# Reshaping a minibinder against a bacterial DUF4268 protein

The target, a bacterial DUF4268 domain-containing protein (possibly just one domain of it): MPAGRLARRSDPHDWNRFDNYLKTHQGYLAHWERIGFLLEDALEWRFEEDWSRITIRGRLHFRGGYSIAVDKVLEVRSIRGRCEVRTKYYAYQALRTTPDEEVRRLFRYDNDHQYTREGHPDEHHKHIVDEAGQEHVIWVGRQNWPTLHKVIDELFTLALQLDGTLWQ

The starting minibinder, 74 residues long: MRRRSLIVKFKFPYFREGGRRRKRVTLIVFDPDTGEIIAVVVIEIEVSNEDDELRPANSILRVIRSLFRALRRS

Modelled complex:
């Protein structure tokens, strides 16, 4: 049996060269664009002159009125003349705008310190909205910190369940 | 004196398996205070399947540094 299927040894959330971070990020989006689910990338990347951080903010718009609001802060370090980045803060808020322009919250992943409690080993949480519209915060942990690809995959799966005619 | 920021939108072509080893990335650069486009820069980057981790410093960040320097002069 070939061992080549173990190529995913690196942590996608660890320090990486910026070009590789961007390439990986755009690879996620290109996948969903090719499928026809992602319709618009309205993300903006903000760079500071002192290179203290890079901020990513905006929305990804999907078929069926779905969107993800993205808010990320990348910390920056320089090691041996090369610039590396790592996500320090993230928020992915999944939403749906109905044809009557009502906005509904679907789920959210973040590491916002406001939701960290004593007894939780880290700040990685998921917010879910039940059928009564009530929001629940669940600790998911660093080991379950999703890539953007996984967040979009979760939204796609949910959209197929909610909209049986999404592709018709 | 205000600390400067730049907002960038990246435009990539569709990524295809087995495609070209050089990809074009377009940077649309905005002034965050006015919302105006101040530069459109096209950069060719090399895409390697296995060796990118050993390459030297990023060309994209080099371009952005050059833009900050240009804005600082005059």

The site combined a target strand, running through E44, W45, R46, F47 and E48, with a loop bearing E49, D50 and W51 and a helical surface that included F18, D19, L22, K23 and Q26. The binder's first strand paired with the target strand through backbone hydrogen bonds, while its helix lay across the target's F47 and W51.

All structures and effects on binding were computed, not measured. Each round made substitutions in the parent, the best design up to that point.

## Round 1: R3K, R4K and L54D

R3K, R4K and L54D left the ranking about where it was. In the binder's opening loop, K3 gave up the salt bridge to the target's D50, while K4 kept the backbone hydrogen bond to its E49. Helix position 54 had no stable contact either way. The salt bridge thus looked dispensable in this combination, and the parent stayed.

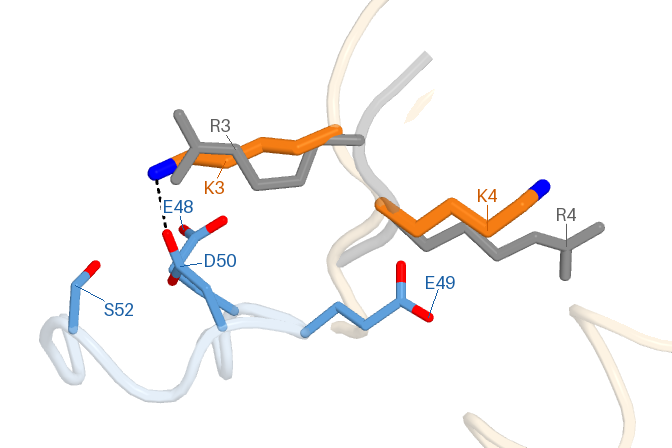
R3K and R4K near the target's E48, E49, D50 and S52, with old side chains gray, new ones orange and target residues blue. Dashes in these pictures mark polar contacts in a single prediction; only those that persist from model to model count as bonds in the text.

## Round 2: L54R and F68L

With L54R and F68L, the design came out behind in the prediction. On the binder's helix, F68 had rested against the target's F47, E48, E49 and W51, but the smaller leucine reached only W51. Position 54 remained disengaged, making the missing ring the likelier cause.

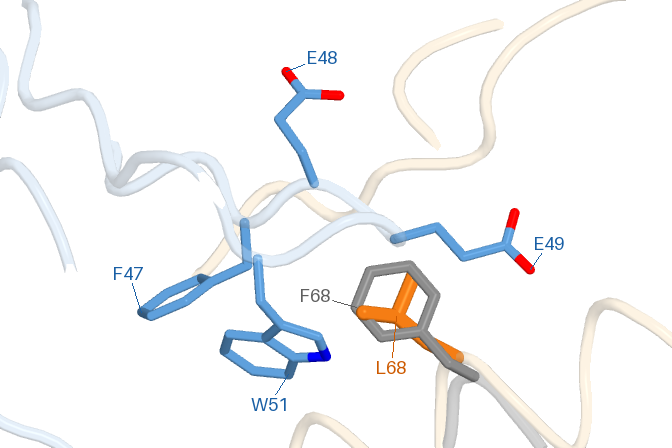
F68L beside the target's F47, E48, E49 and W51.

## Round 3: E53A, L54K and F68H

The helix substitutions E53A, L54K and F68H were predicted to destabilize the complex greatly. Yet contacts appeared: A53 met the target's K23, and K54 its D19 and N20. H68 lost the target's E48 but hydrogen-bonded to its F47 backbone. These contacts did not explain the drop, though burying a more polar ring may have been costly.

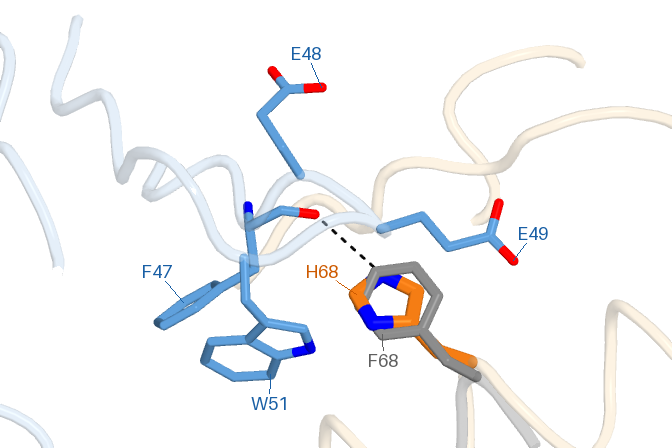
F68H with target residues F47, E48, E49 and W51.

## Round 4: F10Y, L61M and R65K

The variant carrying F10Y, L61M and R65K ranked lower. The binder's strand residue F10 had nestled among the target's L22, W45 and F47, whereas tyrosine only grazed Q26, perhaps because its hydroxyl suited that hydrophobic patch poorly. On the helix, M61 lost the target's F47, while K65 still touched its W51. The blame could not be divided.

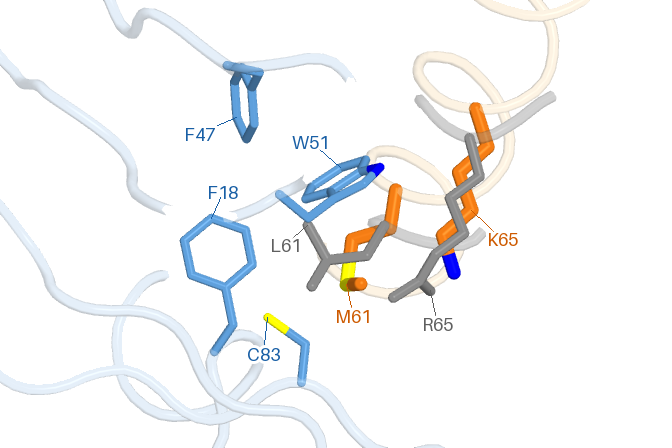
L61M and R65K near the target's F18, F47, W51 and C83.

## Round 5: D52Q, R65Y and F68M

D52Q, R65Y and F68M, all on the helix, gave a design predicted to bind far worse. Neutral Q52 lost the salt bridge to the target's K23. Y65 stayed against the target's W51, while M68 left that ring but kept its other partners. Such modest contact changes did not readily account for so large a fall.

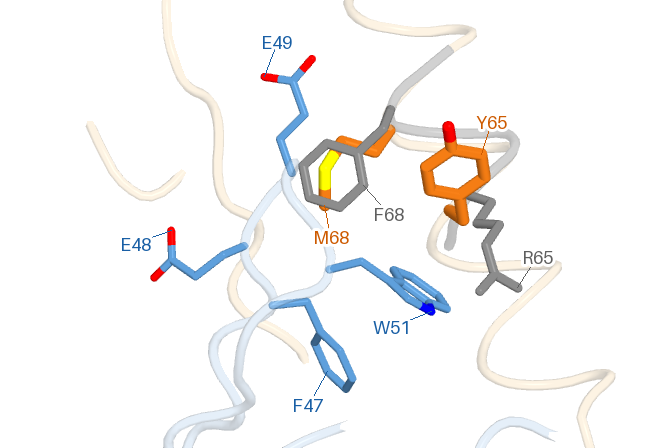
R65Y and F68M beside the target's F47, E48, E49 and W51.

## Round 6: L6M, I64Y and F68S

Together, L6M, I64Y and F68S came out far behind in the prediction. The variant could not be placed reliably, so its contacts were unknown. In the parent, L6 had paired with the target's F47 backbone, and I64 and F68 had covered its F47 and W51. A bulky tyrosine and a small, polar serine plausibly disrupted that cover.

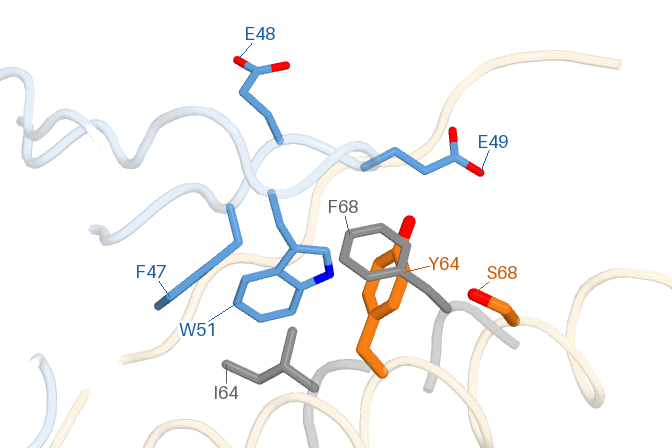
I64Y and F68S with the target's F47, E48, E49 and W51.

## Round 7: S5M, F15A and D52L

S5M, F15A and D52L were expected to hurt binding. On the strand, M5 still touched the target's R46 but lost serine's hydrogen bond to it and the contact with E48. Loop residue A15 no longer brushed the target's R34, and L52 could not form the salt bridge to its K23. Any of these losses might have contributed.

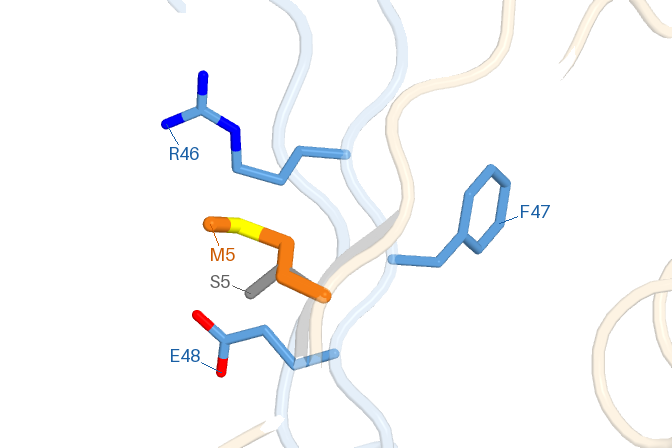
S5M near the target's R46, F47 and E48.

## Round 8: S5A, D52N and R55Y

The prediction put S5A, D52N and R55Y roughly level with the parent, which was retained. A5 lost the hydrogen bond but still fitted against the target's R46 and E48. N52 traded the salt bridge with the target's K23 for a backbone hydrogen bond, and helix position 55 stayed uninvolved. Neither original polar interaction therefore seemed essential, and small size may have mattered more at position 5.

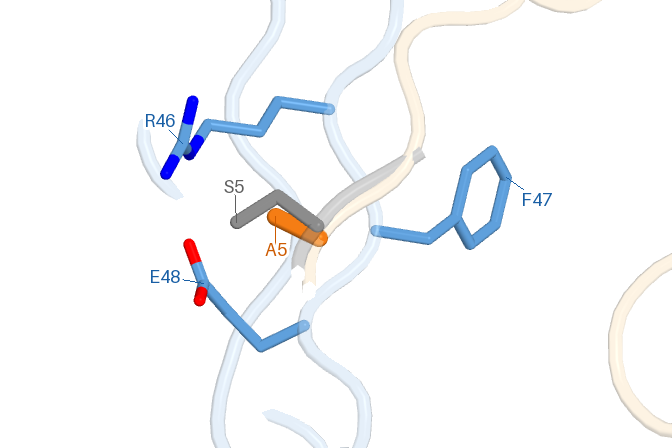
S5A near the target's R46, F47 and E48.

## Round 9: P56E and R72I

Introducing P56E and R72I into the helix lowered the ranking. Position 56 had no lasting contact before or after. I72 still touched the target's E49 but could not pair with its charge, a plausible cost. Elsewhere, the binder's L61 and F68 lost the target's C83 and W51, respectively.

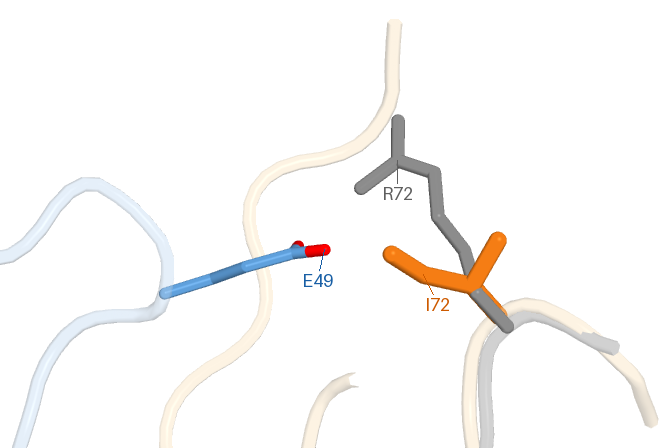
R72I beside the target's E49.

## Round 10: S5W, L6M and I60Y

S5W, L6M and I60Y were predicted to destabilize the complex severely. No trustworthy arrangement emerged for the variant. In the parent, S5 had sat against the target's R46 and E48, and helix residue I60 had skimmed its F18, D19 and L22, so large rings may have crowded both places. L6M, shared with round 6, also remained a suspect.

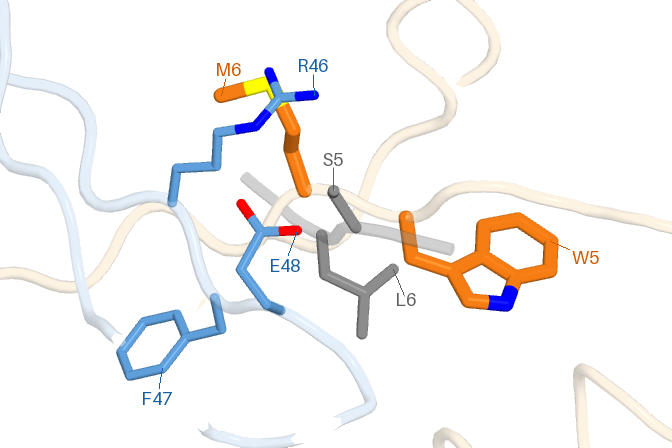
S5W and L6M, with the variant overlaid on the parent's pose, near the target's R46, F47 and E48.

## Round 11: R4K, L54D and F68L

The combination of R4K, L54D and F68L was predicted to bind worse. K4 kept its backbone bond to the target's E49, D54 found no stable partner, and L68 again reached only the target's W51. Since R4K and L54D had been tolerated in round 1, the evidence pointed toward F68L.

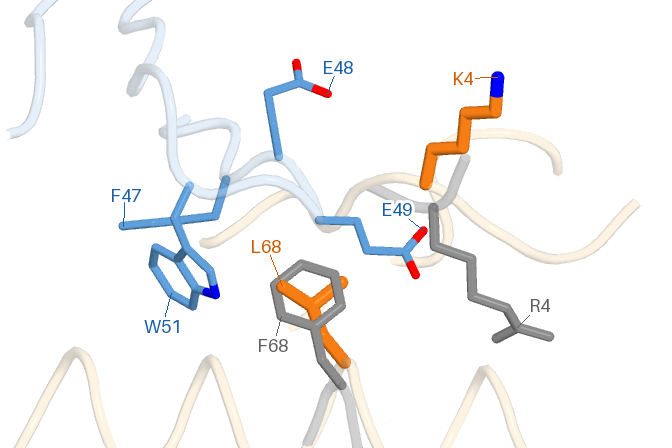
R4K and F68L with the target's F47, E48, E49 and W51.

## Round 12: P56L and A57Y

P56L and A57Y came out ahead in the prediction, and this variant became the parent. Where A57 had made no steady contact, tyrosine reached from the binder's helix across the target's D19, L22, K23 and Q26. The binder's E50 and L54 also engaged the target's K23 and P32 met its R46, although F12 lost its L22.

A broad ring can cover both a leucine and the carbon stems of polar side chains, which probably suited this surface. L56 made no lasting contact, but removing a proline may have steadied the helix, so neither substitution could take sole credit.

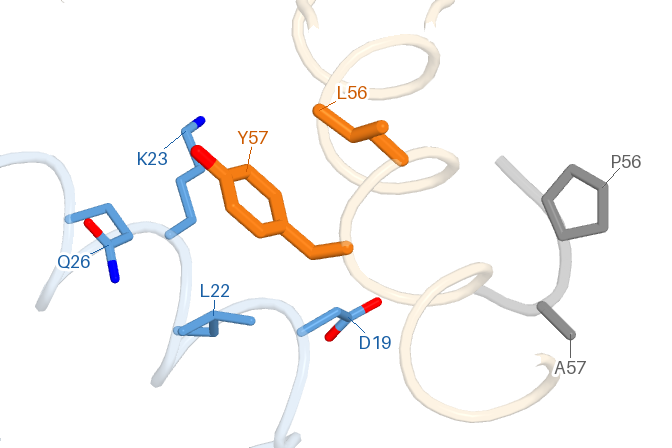
P56L and A57Y, with the earlier binder overlaid on the variant's pose, near the target's D19, L22, K23 and Q26.

## Round 13: R4K and F68L

Against the new parent, R4K and F68L ranked lower. K4 preserved the backbone bond to the target's E49, while L68 touched its E49 and W51 but lost F47 and E48. Once again, leucine seemed unable to span the surface that phenylalanine covered.

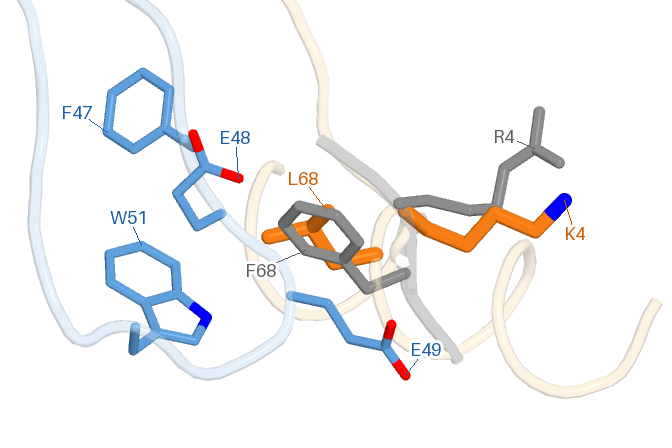
R4K and F68L beside target residues F47, E48, E49 and W51.

## Round 14: V8I and F12L

The pair V8I and F12L was expected to hurt. On the strand, I8 kept valine's backbone bond to the target's W45 and its contact with F47. Loop residue 12 moved from the target's Q26 to its E33, E40 and D41, a shift that may have been unfavorable. The binder's L61 and F68 also lost the target's C83 and W51.

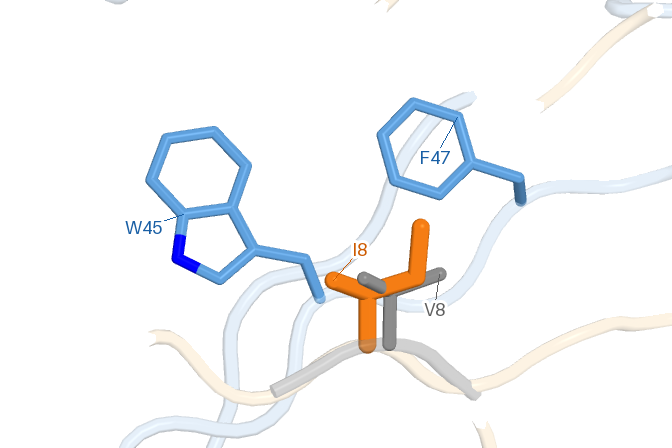
V8I near the target's W45 and F47.

## Round 15: L6I, V8I and N58T

With L6I, V8I and N58T, the design was predicted to bind better, and all three were kept. I6 and I8 preserved the backbone bonds to the target's F47 and W45, and isoleucine's branched shape generally favors strands. On the helix, T58 hydrogen-bonded to the target's D19, which N58 had only brushed.

Round 14 had also gained a bond to D19 and shed the same C83 and W51 contacts, so those changes did not explain the opposite outcomes. With V8I common to both, F12L became the likelier cause of that earlier setback.

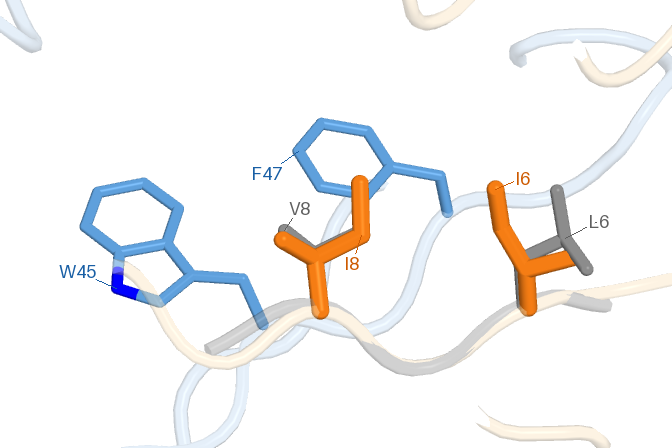
L6I and V8I beside the target's W45 and F47.

## The resulting design

The round 15 design was the best overall and ranked far higher than the start, carrying L6I, V8I, P56L, A57Y and N58T.

Its sequence: MRRRSIIIKFKFPYFREGGRRRKRVTLIVFDPDTGEIIAVVVIEIEVSNEDDELRLYTSILRVIRSLFRALRRS

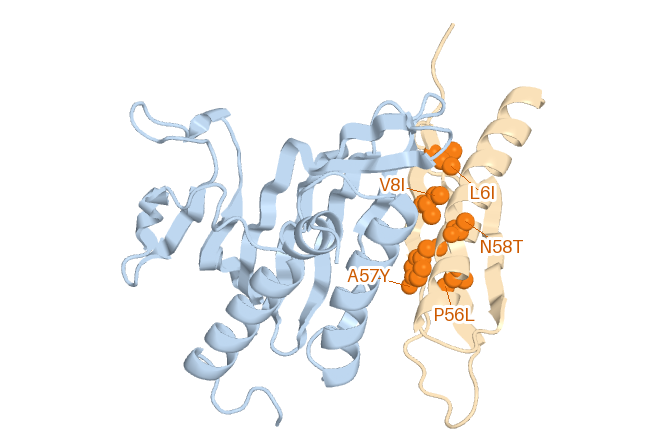
The whole final complex, with the target pale blue, the binder pale orange and side chains differing from the start as orange spheres.

## What this target wanted from a binder

The predictions favored a binder strand paired with the target's W45 to E49 stretch, with a small residue at position 5, isoleucines at 6 and 8, and phenylalanine at 10 and at loop position 12.

On the helix, they favored hydrophobic L61, I64 and F68 over the target's aromatic F18, F47 and W51. They also favored Y57 across the target's helical surface, accompanied by leucine instead of proline at 56 and a hydrogen-bonding threonine at 58.

The clearest thing to avoid was replacing the binder's F68, since every variant that did so ranked lower, albeit always with other substitutions. More tentatively, the predictions disfavored bulk at position 5, methionine at 6, tyrosine at 10, 60 or 64, leucine at 12, and loss of the positive charge at 72.